Shaping an antibody Fv against a DUF2948 family protein

Target, a DUF2948 family protein from Pseudomonadota (possibly one domain of it): MSEKKYLAKIIAVDNEGLQMISACCAGAITNVANIKYLKENKVFLLSMERTKVEAGEEDKKVNSICKFDFVSNVKSKNINQKNPETPLKLIGINYLKNNEEYEIDLIFNNNAHISLSTETIEVRLEDQTN

Starting binder: VH: EVKLEESGGGLVQPGGSMKLSCVASGFPLSGAFVNWVRQSPEKGLDWVAEIGLEFGVPVTHYAESVKGRFTISRDDSKNSVYLQMNNLRPEDTGIYYCTPLINLPVYWGQGTLVTVSA VL: DVVMTQTPLSLPVSLGDQASISCRSSQSVLFDDGTTLLHWFLQKPGQSPKLLIYKVSNRFSGVPERFSGSGSGTDFTLKISRVEAEDLGVYFCSQFYTPPQTFGGGTKLEIK

Computed backbone of the complex, before any changes:
Amino acid sequence: MSEKKYLAKIIAVDNEGLQMISACCAGAITNVANIKYLKENKVFLLSMERTKVEAGEEDKKVNSICKFDFVSNVKSKNINQKNPETPLKLIGINYLKNNEEYEIDLIFNNNAHISLSTETIEVRLEDQTN
Amino acid sequence: EVKLEESGGGLVQPGGSMKLSCVASGFPLSGAFVNWVRQSPEKGLDWVAEIGLEFGVPVTHYAESVKGRFTISRDDSKNSVYLQMNNLRPEDTGIYYCTPLINLPVYWGQGTLVTVSA
Amino acid sequence: DVVMTQTPLSLPVSLGDQASISCRSSQSVLFDDGTTLLHWFLQKPGQSPKLLIYKVSNRFSGVPERFSGSGSGTDFTLKISRVEAEDLGVYFCSQFYTPPQTFGGGTKLEIK
């Protein structure tokens, strides 16, 4: 029996969409080696292994890329850049609007976080095939 | 086996320039944070500079005492890191070690002596 | 900068003695994940420093069991249960996370 695989592709342009992406990525595993900031393109890429919770298949894992556009600056706390293979478990993704700019927070275990300064919310979660 | 070799030290007058090299074999320096640490009788061990990556973006950092005078760089094709030292002062005298930092500061080269004296 | 203070500066011993070296940091060197980035090095004459103890109490590969590290907060100790001739040299503590990385002034372990 060949089971049809459903690959998520979610585009967020507001808080509701961002919360949907956050729920899909809760508990996903990544590390610094799977995180890239393409500074000249203003693109931030998060590669991770997540559980397909949206499909009710709690044991199923998929590799996914979350792409953040219009990223003008990146800051982090408690992220060990000098050991890039240390596992990071994503808890959630939040945002705040401050003045005329957005702050998107990637919240990980052990009080680790990455903060993205963006001009707007444009985020895409896309499952990958091998 | 893993080996680090510093070179380029020597005697130089105050105000002079010198370039140190660090060549690794047995593992790639690319992607690692690499530090220069110096040792002198007066100040002991003190950190000088680092070069590395943060989320794939090149970063460098310098001790306040050398900022503006020293430049750290890398050449991944030669598995090498360099320290360009300009406007040298007597207090820069010491043995300069290259120390890659991958979790733990295990690997230190033999050091290269820099003497800044009239 | 985090100041690392070692005592004593010189520690004369007889072979077979127990030795104890103290290191105090001017502030905590604790990661929020509970890791303490306090390391110990041994530098023998004419050699570069060699890692001995990492993260307070972990012996690096090949380090004899007579070496032990302990401590918490800002106070750390390196102990050698029975000093052997190969243990002589200068011992440094260091902290490696809070920029700039800083080192203790060293403790020379030498024969009486």

The site spans target strand residues such as I35, Y37, V74, S76 and I114, and loop residues including N78 to N83 and N110. At the start, VH F55 lies among the strand residues, VH E50 forms a salt bridge with target K82, and VL D33 rests against target N110.

Binder residues carry VH or VL, while unprefixed residues are the target's, and numbering runs sequentially along each chain. Every structure and binding outcome here comes from a model, and none has been measured. Each step is compared with the working design, the best one so far.

Step 1. How would binding shift with VH G56→R + VH N103→M? Prediction: It would likely weaken. VH G56, in CDR-H2, only grazes K36, while VH N103, in CDR-H3, makes a backbone hydrogen bond with K82 and leans on N83. The variant cannot be placed reliably. Arginine beside a lysine may be unwelcome, but either swap could be responsible. Both are dropped.

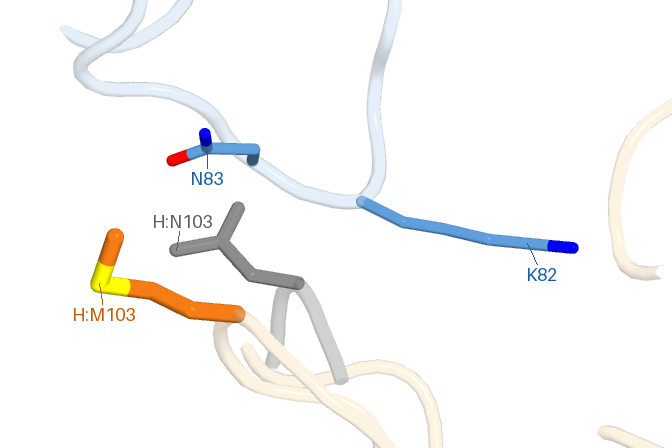
VH N103→M laid onto the earlier pose near K82 and N83, with the old side chain gray, the new one orange and target residues blue. The close-ups each come from a single predicted structure, whose polar contacts are dashed; the discussion ignores those that don't recur across predictions.

Step 2. Is VH E54→D + VH F55→W harmful or helpful? Prediction: Harmful, apparently. In CDR-H2, VH E54 touches Q81. VH F55 nestles among V32, I35, V74, S76, I79, Q81 and I114, and its backbone hydrogen-bonds to Y37 and Q81. Tryptophan may fit this largely hydrophobic pocket poorly, and aspartate has less reach, but no trustworthy structure emerges to check either idea. Neither is kept.

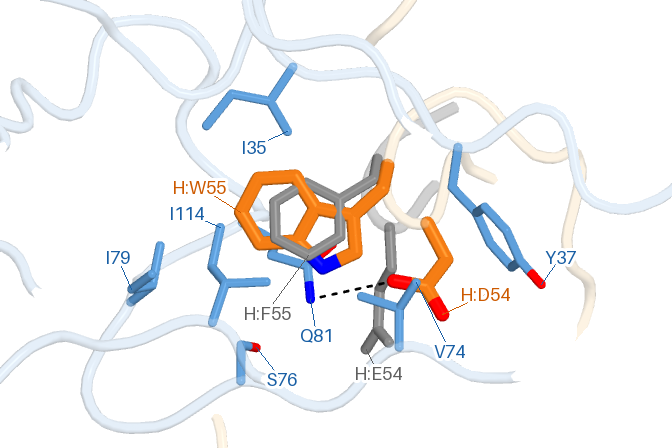
VH E54→D + VH F55→W with I35, Y37, V74, S76, I79, Q81 and I114.

Step 3. Would VH G56→D + VL D33→R strengthen the grip? Prediction: No, it weakens it. The swaps put an acid near K36 and reverse the charge of the CDR-L1 residue resting on N110. The binding position becomes uncertain. Both charges tried at VH 56 accompany a loss, so the loop may need glycine's flexibility, though neither was tried alone. The working design stands.

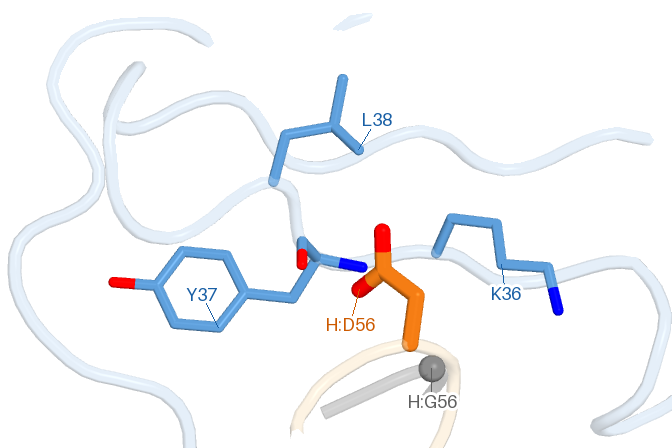
VH G56→D laid onto the earlier pose beside K36, Y37 and L38.

Step 4. Briefly: VH N103→V and binding? Prediction: Impairs it. This swap comes alone, so the loss is its own, and the model finds no dependable placement. Valine could in principle keep the backbone bond to K82, but its branched, nonpolar side chain may alter the loop's shape or sit poorly against N83. Asparagine stays.

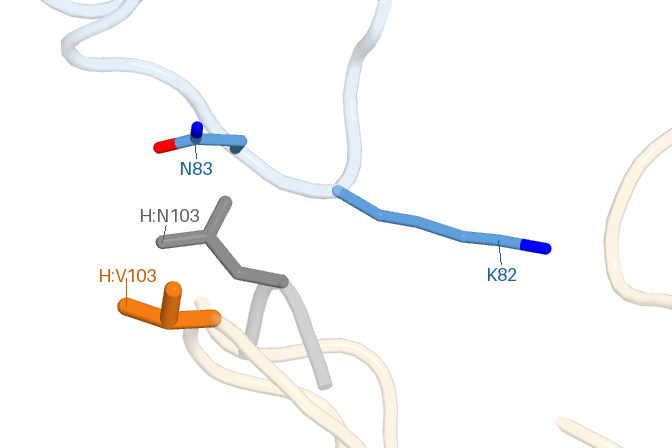
VH N103→V laid onto the earlier pose by K82 and N83.

Step 5. How would binding respond to VH N103→Q? Prediction: It would likely weaken. Glutamine retains the amide and adds just one methylene, yet the placement is again unreliable. Polarity alone thus seems insufficient beside K82 and N83, and asparagine's particular size and shape may matter. The starting binder remains the working design.

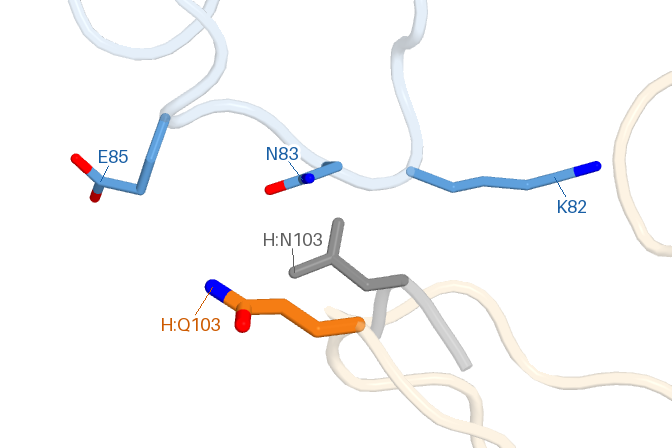
VH N103→Q near K82, N83 and E85.

Step 6. Is VL F96→A + VL Q101→H harmful or helpful? Prediction: Helpful, apparently. In CDR-L3, VL F96 has no stable contact and VL Q101 only brushes K82. Afterward, the backbone of VL A96 and the new VL H101 both hydrogen-bond to K82, and VL L37 packs against it. Removing the ring may give the lysine room, while neutral histidine can accept a hydrogen bond from it. The pair shares the credit and enters the working design.

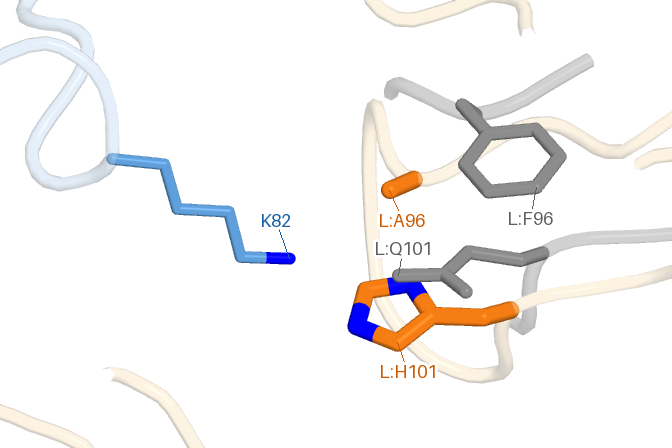
VL F96→A + VL Q101→H around K82.

Step 7. Would VH F55→H + VH L101→W tighten the hold on the target? Prediction: No, it weakens it greatly. VH F55 fills its pocket, now also touching K36 and F44, and VH L101 in CDR-H3 lies against K82. The variant yields no credible arrangement. A polar ring may suit the pocket badly, and tryptophan may crowd the lysine. Both swaps are discarded.

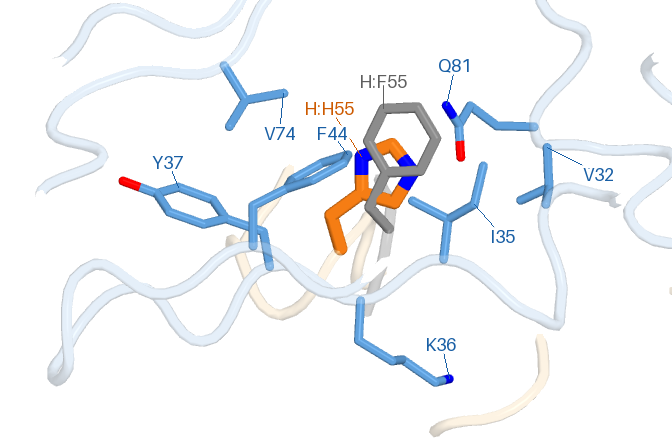
VH F55→H laid onto the earlier pose among V32, I35, K36, Y37, F44, V74 and Q81.

Step 8. Briefly: VH G31→K and binding? Prediction: Improves it. This CDR-H1 position makes no lasting contact with the target as either glycine or lysine, so the contacts do not explain the gain. An indirect effect on loop shape or overall charge is possible. VH K31 joins the working design.

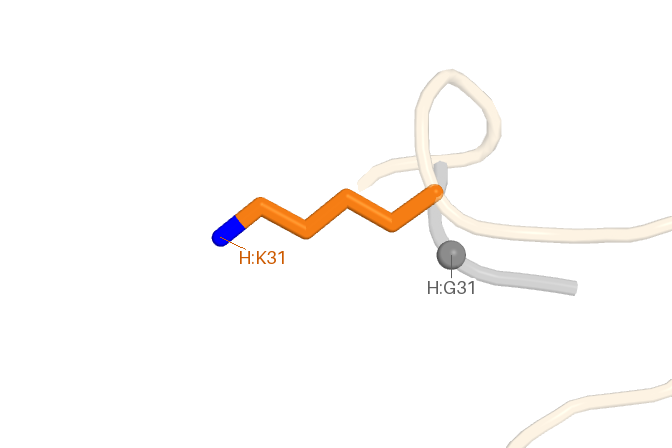
VH G31→K, with no target residue close enough to be drawn.

Step 9. How would binding shift if the binder took on VH F33→L + VH L104→E? Prediction: It would likely weaken a great deal. VH F33, in CDR-H1, lies against Q81 and K82, whereas leucine reaches only K82. In CDR-H3, VH L104 touches N83, and glutamate lets go of it. VH L101 also loses K82. Even polar target residues have carbon stretches to pack against, and losing that cover probably costs binding. Neither swap is retained.

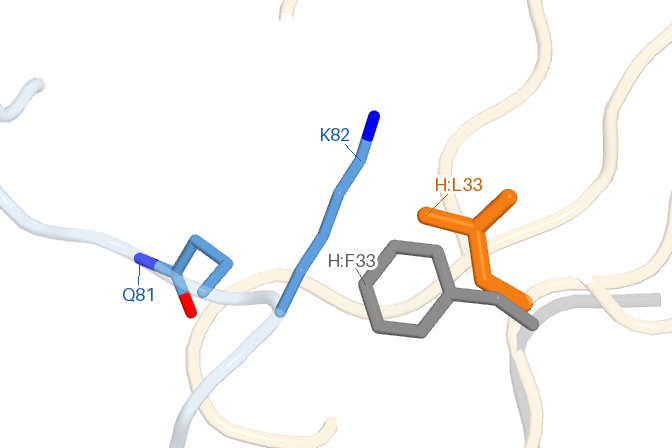
VH F33→L beside Q81 and K82.

Step 10. Is VH F55→I + VH V57→Q harmful or helpful? Prediction: Very harmful, apparently. Isoleucine still meets I35, V74, S76, Q81 and I114, but gives up K36, F44, I79 and the backbone bond with Y37. At VH 57, also in CDR-H2, glutamine keeps valine's contact with Y37 but loses K39. The binder shifts on the target, suggesting that these side chains help seat the loop. The working design is unchanged.

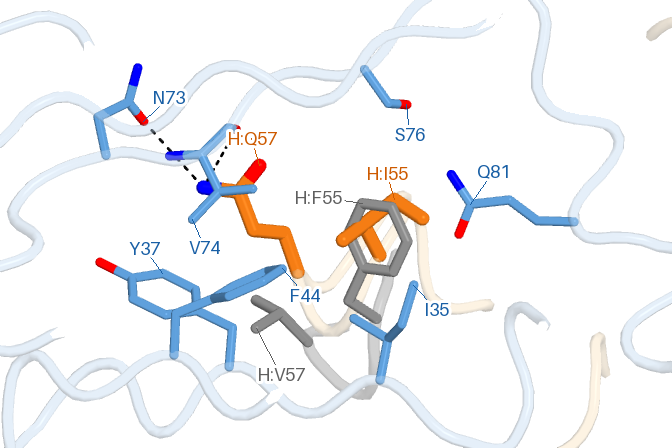
VH F55→I + VH V57→Q with I35, Y37, F44, N73, V74, S76 and Q81.

Step 11. Would VH F55→L + VH V57→A strengthen the grip? Prediction: No, it weakens it sharply. Both residues stay hydrophobic but shrink, offering less surface to the pocket and to Y37 and K39. Lost packing is a plausible cause, although the modelled complex is too uncertain to show it. Both swaps are set aside.

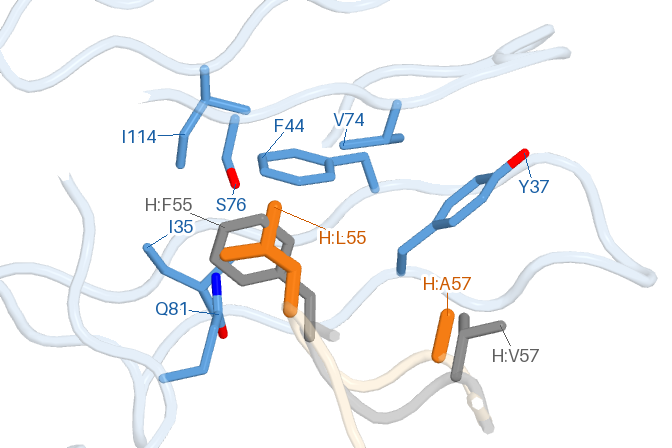
VH F55→L + VH V57→A with I35, Y37, F44, V74, S76, Q81 and I114.

Step 12. Briefly: VH F55→L + VL Y97→F and binding? Prediction: Impairs it. Leucine preserves the backbone bonds to Y37 and Q81, but its packing dwindles to I35, Q81 and I114. Nearby, VH E54 loses Q81 and VH V57 loses K39. VL 97, in CDR-L3, only skims K82 with or without its hydroxyl. An underfilled pocket looks the likelier cause, though the swaps are not separated. Neither goes forward.

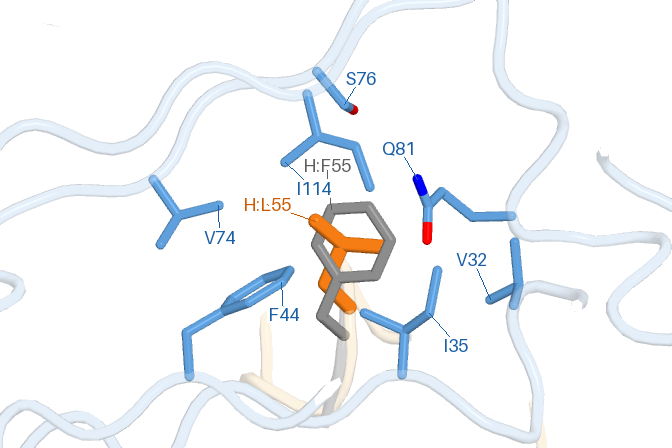
VH F55→L among V32, I35, F44, V74, S76, Q81 and I114.

Step 13. How would binding change with VL D32→G + VL N58→D? Prediction: It would probably strengthen a great deal. In CDR-L1, VL D32 hardly reaches N78, but glycine makes backbone hydrogen bonds with N78 and N110. VL F31 now packs against N78 and I79, and VL T35 moves its hydrogen bond from N83 to N80. Losing the side chain may let the loop settle closer. VL 58, in CDR-L2, has no lasting contact in either form, though an indirect contribution remains possible. Both swaps enter the working design.

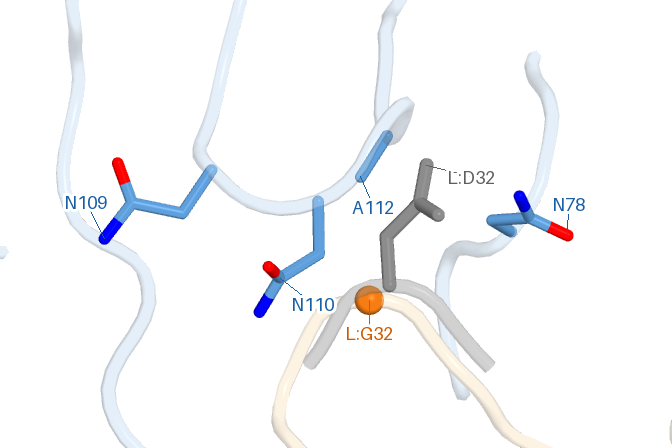
VL D32→G near N78, N109, N110 and A112, with the earlier binder laid onto the variant's pose.

Step 14. Is VH N103→D + VL A96→G harmful or helpful? Prediction: Very harmful, apparently. By now both original residues only graze K82. Aspartate packs against that lysine and forms a salt bridge, while glycine loses touch. Meanwhile, the VH E50 salt bridge disappears, VL L37 leaves K82 and VH F55 leaves I79. The new acid may draw the lysine from its established partners, or glycine may loosen CDR-L3. Both swaps are dropped.

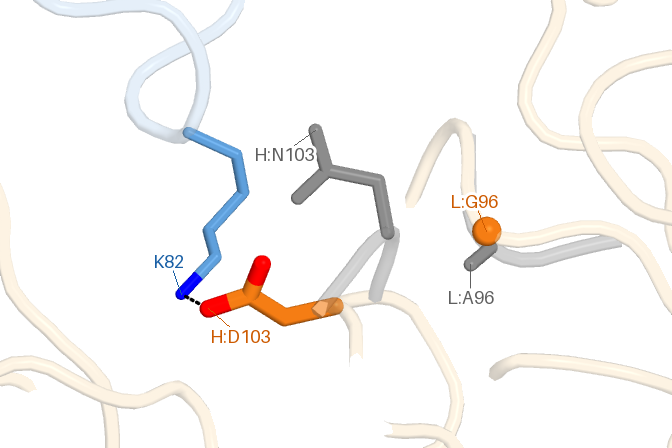
VH N103→D + VL A96→G around K82, with the earlier binder laid onto the variant's pose.

Step 15. Would VH F55→S strengthen the binder's hold? Prediction: No, it weakens it greatly. Small, polar serine cannot replace the ring's packing against V32, I35, V74, I79 and I114, and no convincing complex is found. As a lone swap, it shows directly that the prediction depends on this side chain. Phenylalanine stays.

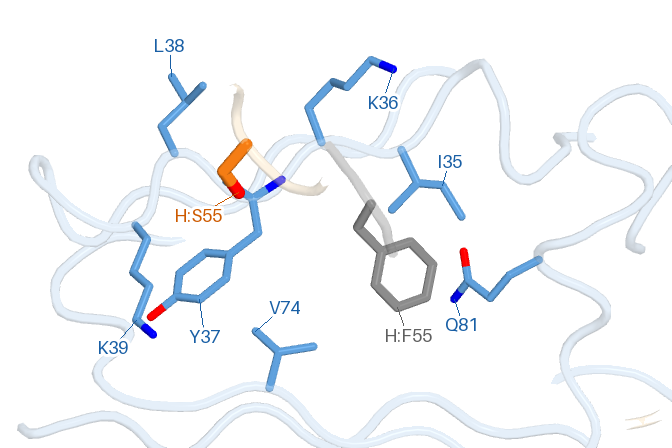
VH F55→S laid onto the earlier pose near I35, K36, Y37, L38, K39, V74 and Q81.

The best design overall comes from step 13 and carries VH G31→K + VL D32→G + VL N58→D + VL F96→A + VL Q101→H. It is predicted to bind far better than the start, and its interface is modelled with confidence.

Final binder: VH: EVKLEESGGGLVQPGGSMKLSCVASGFPLSKAFVNWVRQSPEKGLDWVAEIGLEFGVPVTHYAESVKGRFTISRDDSKNSVYLQMNNLRPEDTGIYYCTPLINLPVYWGQGTLVTVSA VL: DVVMTQTPLSLPVSLGDQASISCRSSQSVLFGDGTTLLHWFLQKPGQSPKLLIYKVSDRFSGVPERFSGSGSGTDFTLKISRVEAEDLGVYFCSQAYTPPHTFGGGTKLEIK

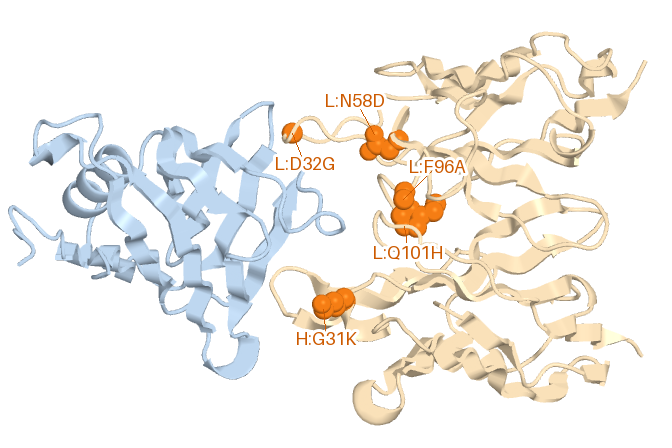
The whole final complex, with the target pale blue, the binder pale orange and side chains that differ from the start as orange spheres.

What does this target want? The predictions favor phenylalanine at VH 55, filling the pocket around I35, V74 and I114 while its backbone bonds to Y37 and Q81, with a compact valine at VH 57 against Y37 and K39. Around K82, they favor an acid at VH 50, a hydrogen-bond partner such as histidine at VL 101, a small alanine at VL 96, and hydrophobic cover from VH F33, VH I102 and VL L37. Along N78 to N80, they favor a close-fitting CDR-L1, with glycine at VL 32, an aromatic ring at VL 31 and threonine at VL 35, joined by a hydrogen bond from VL Y97 to N78. Lysine at VH 31 is favored for reasons the contacts leave open.

The predictions argue against replacing VH F55 or VH N103, adding charge at VH 56, thinning the packing around Q81 and K82, or gaining a salt bridge to K82 at the expense of its existing partners. Much of this evidence comes from paired swaps, so the warnings are firmest at VH 55 and VH 103, where swaps were also tried alone.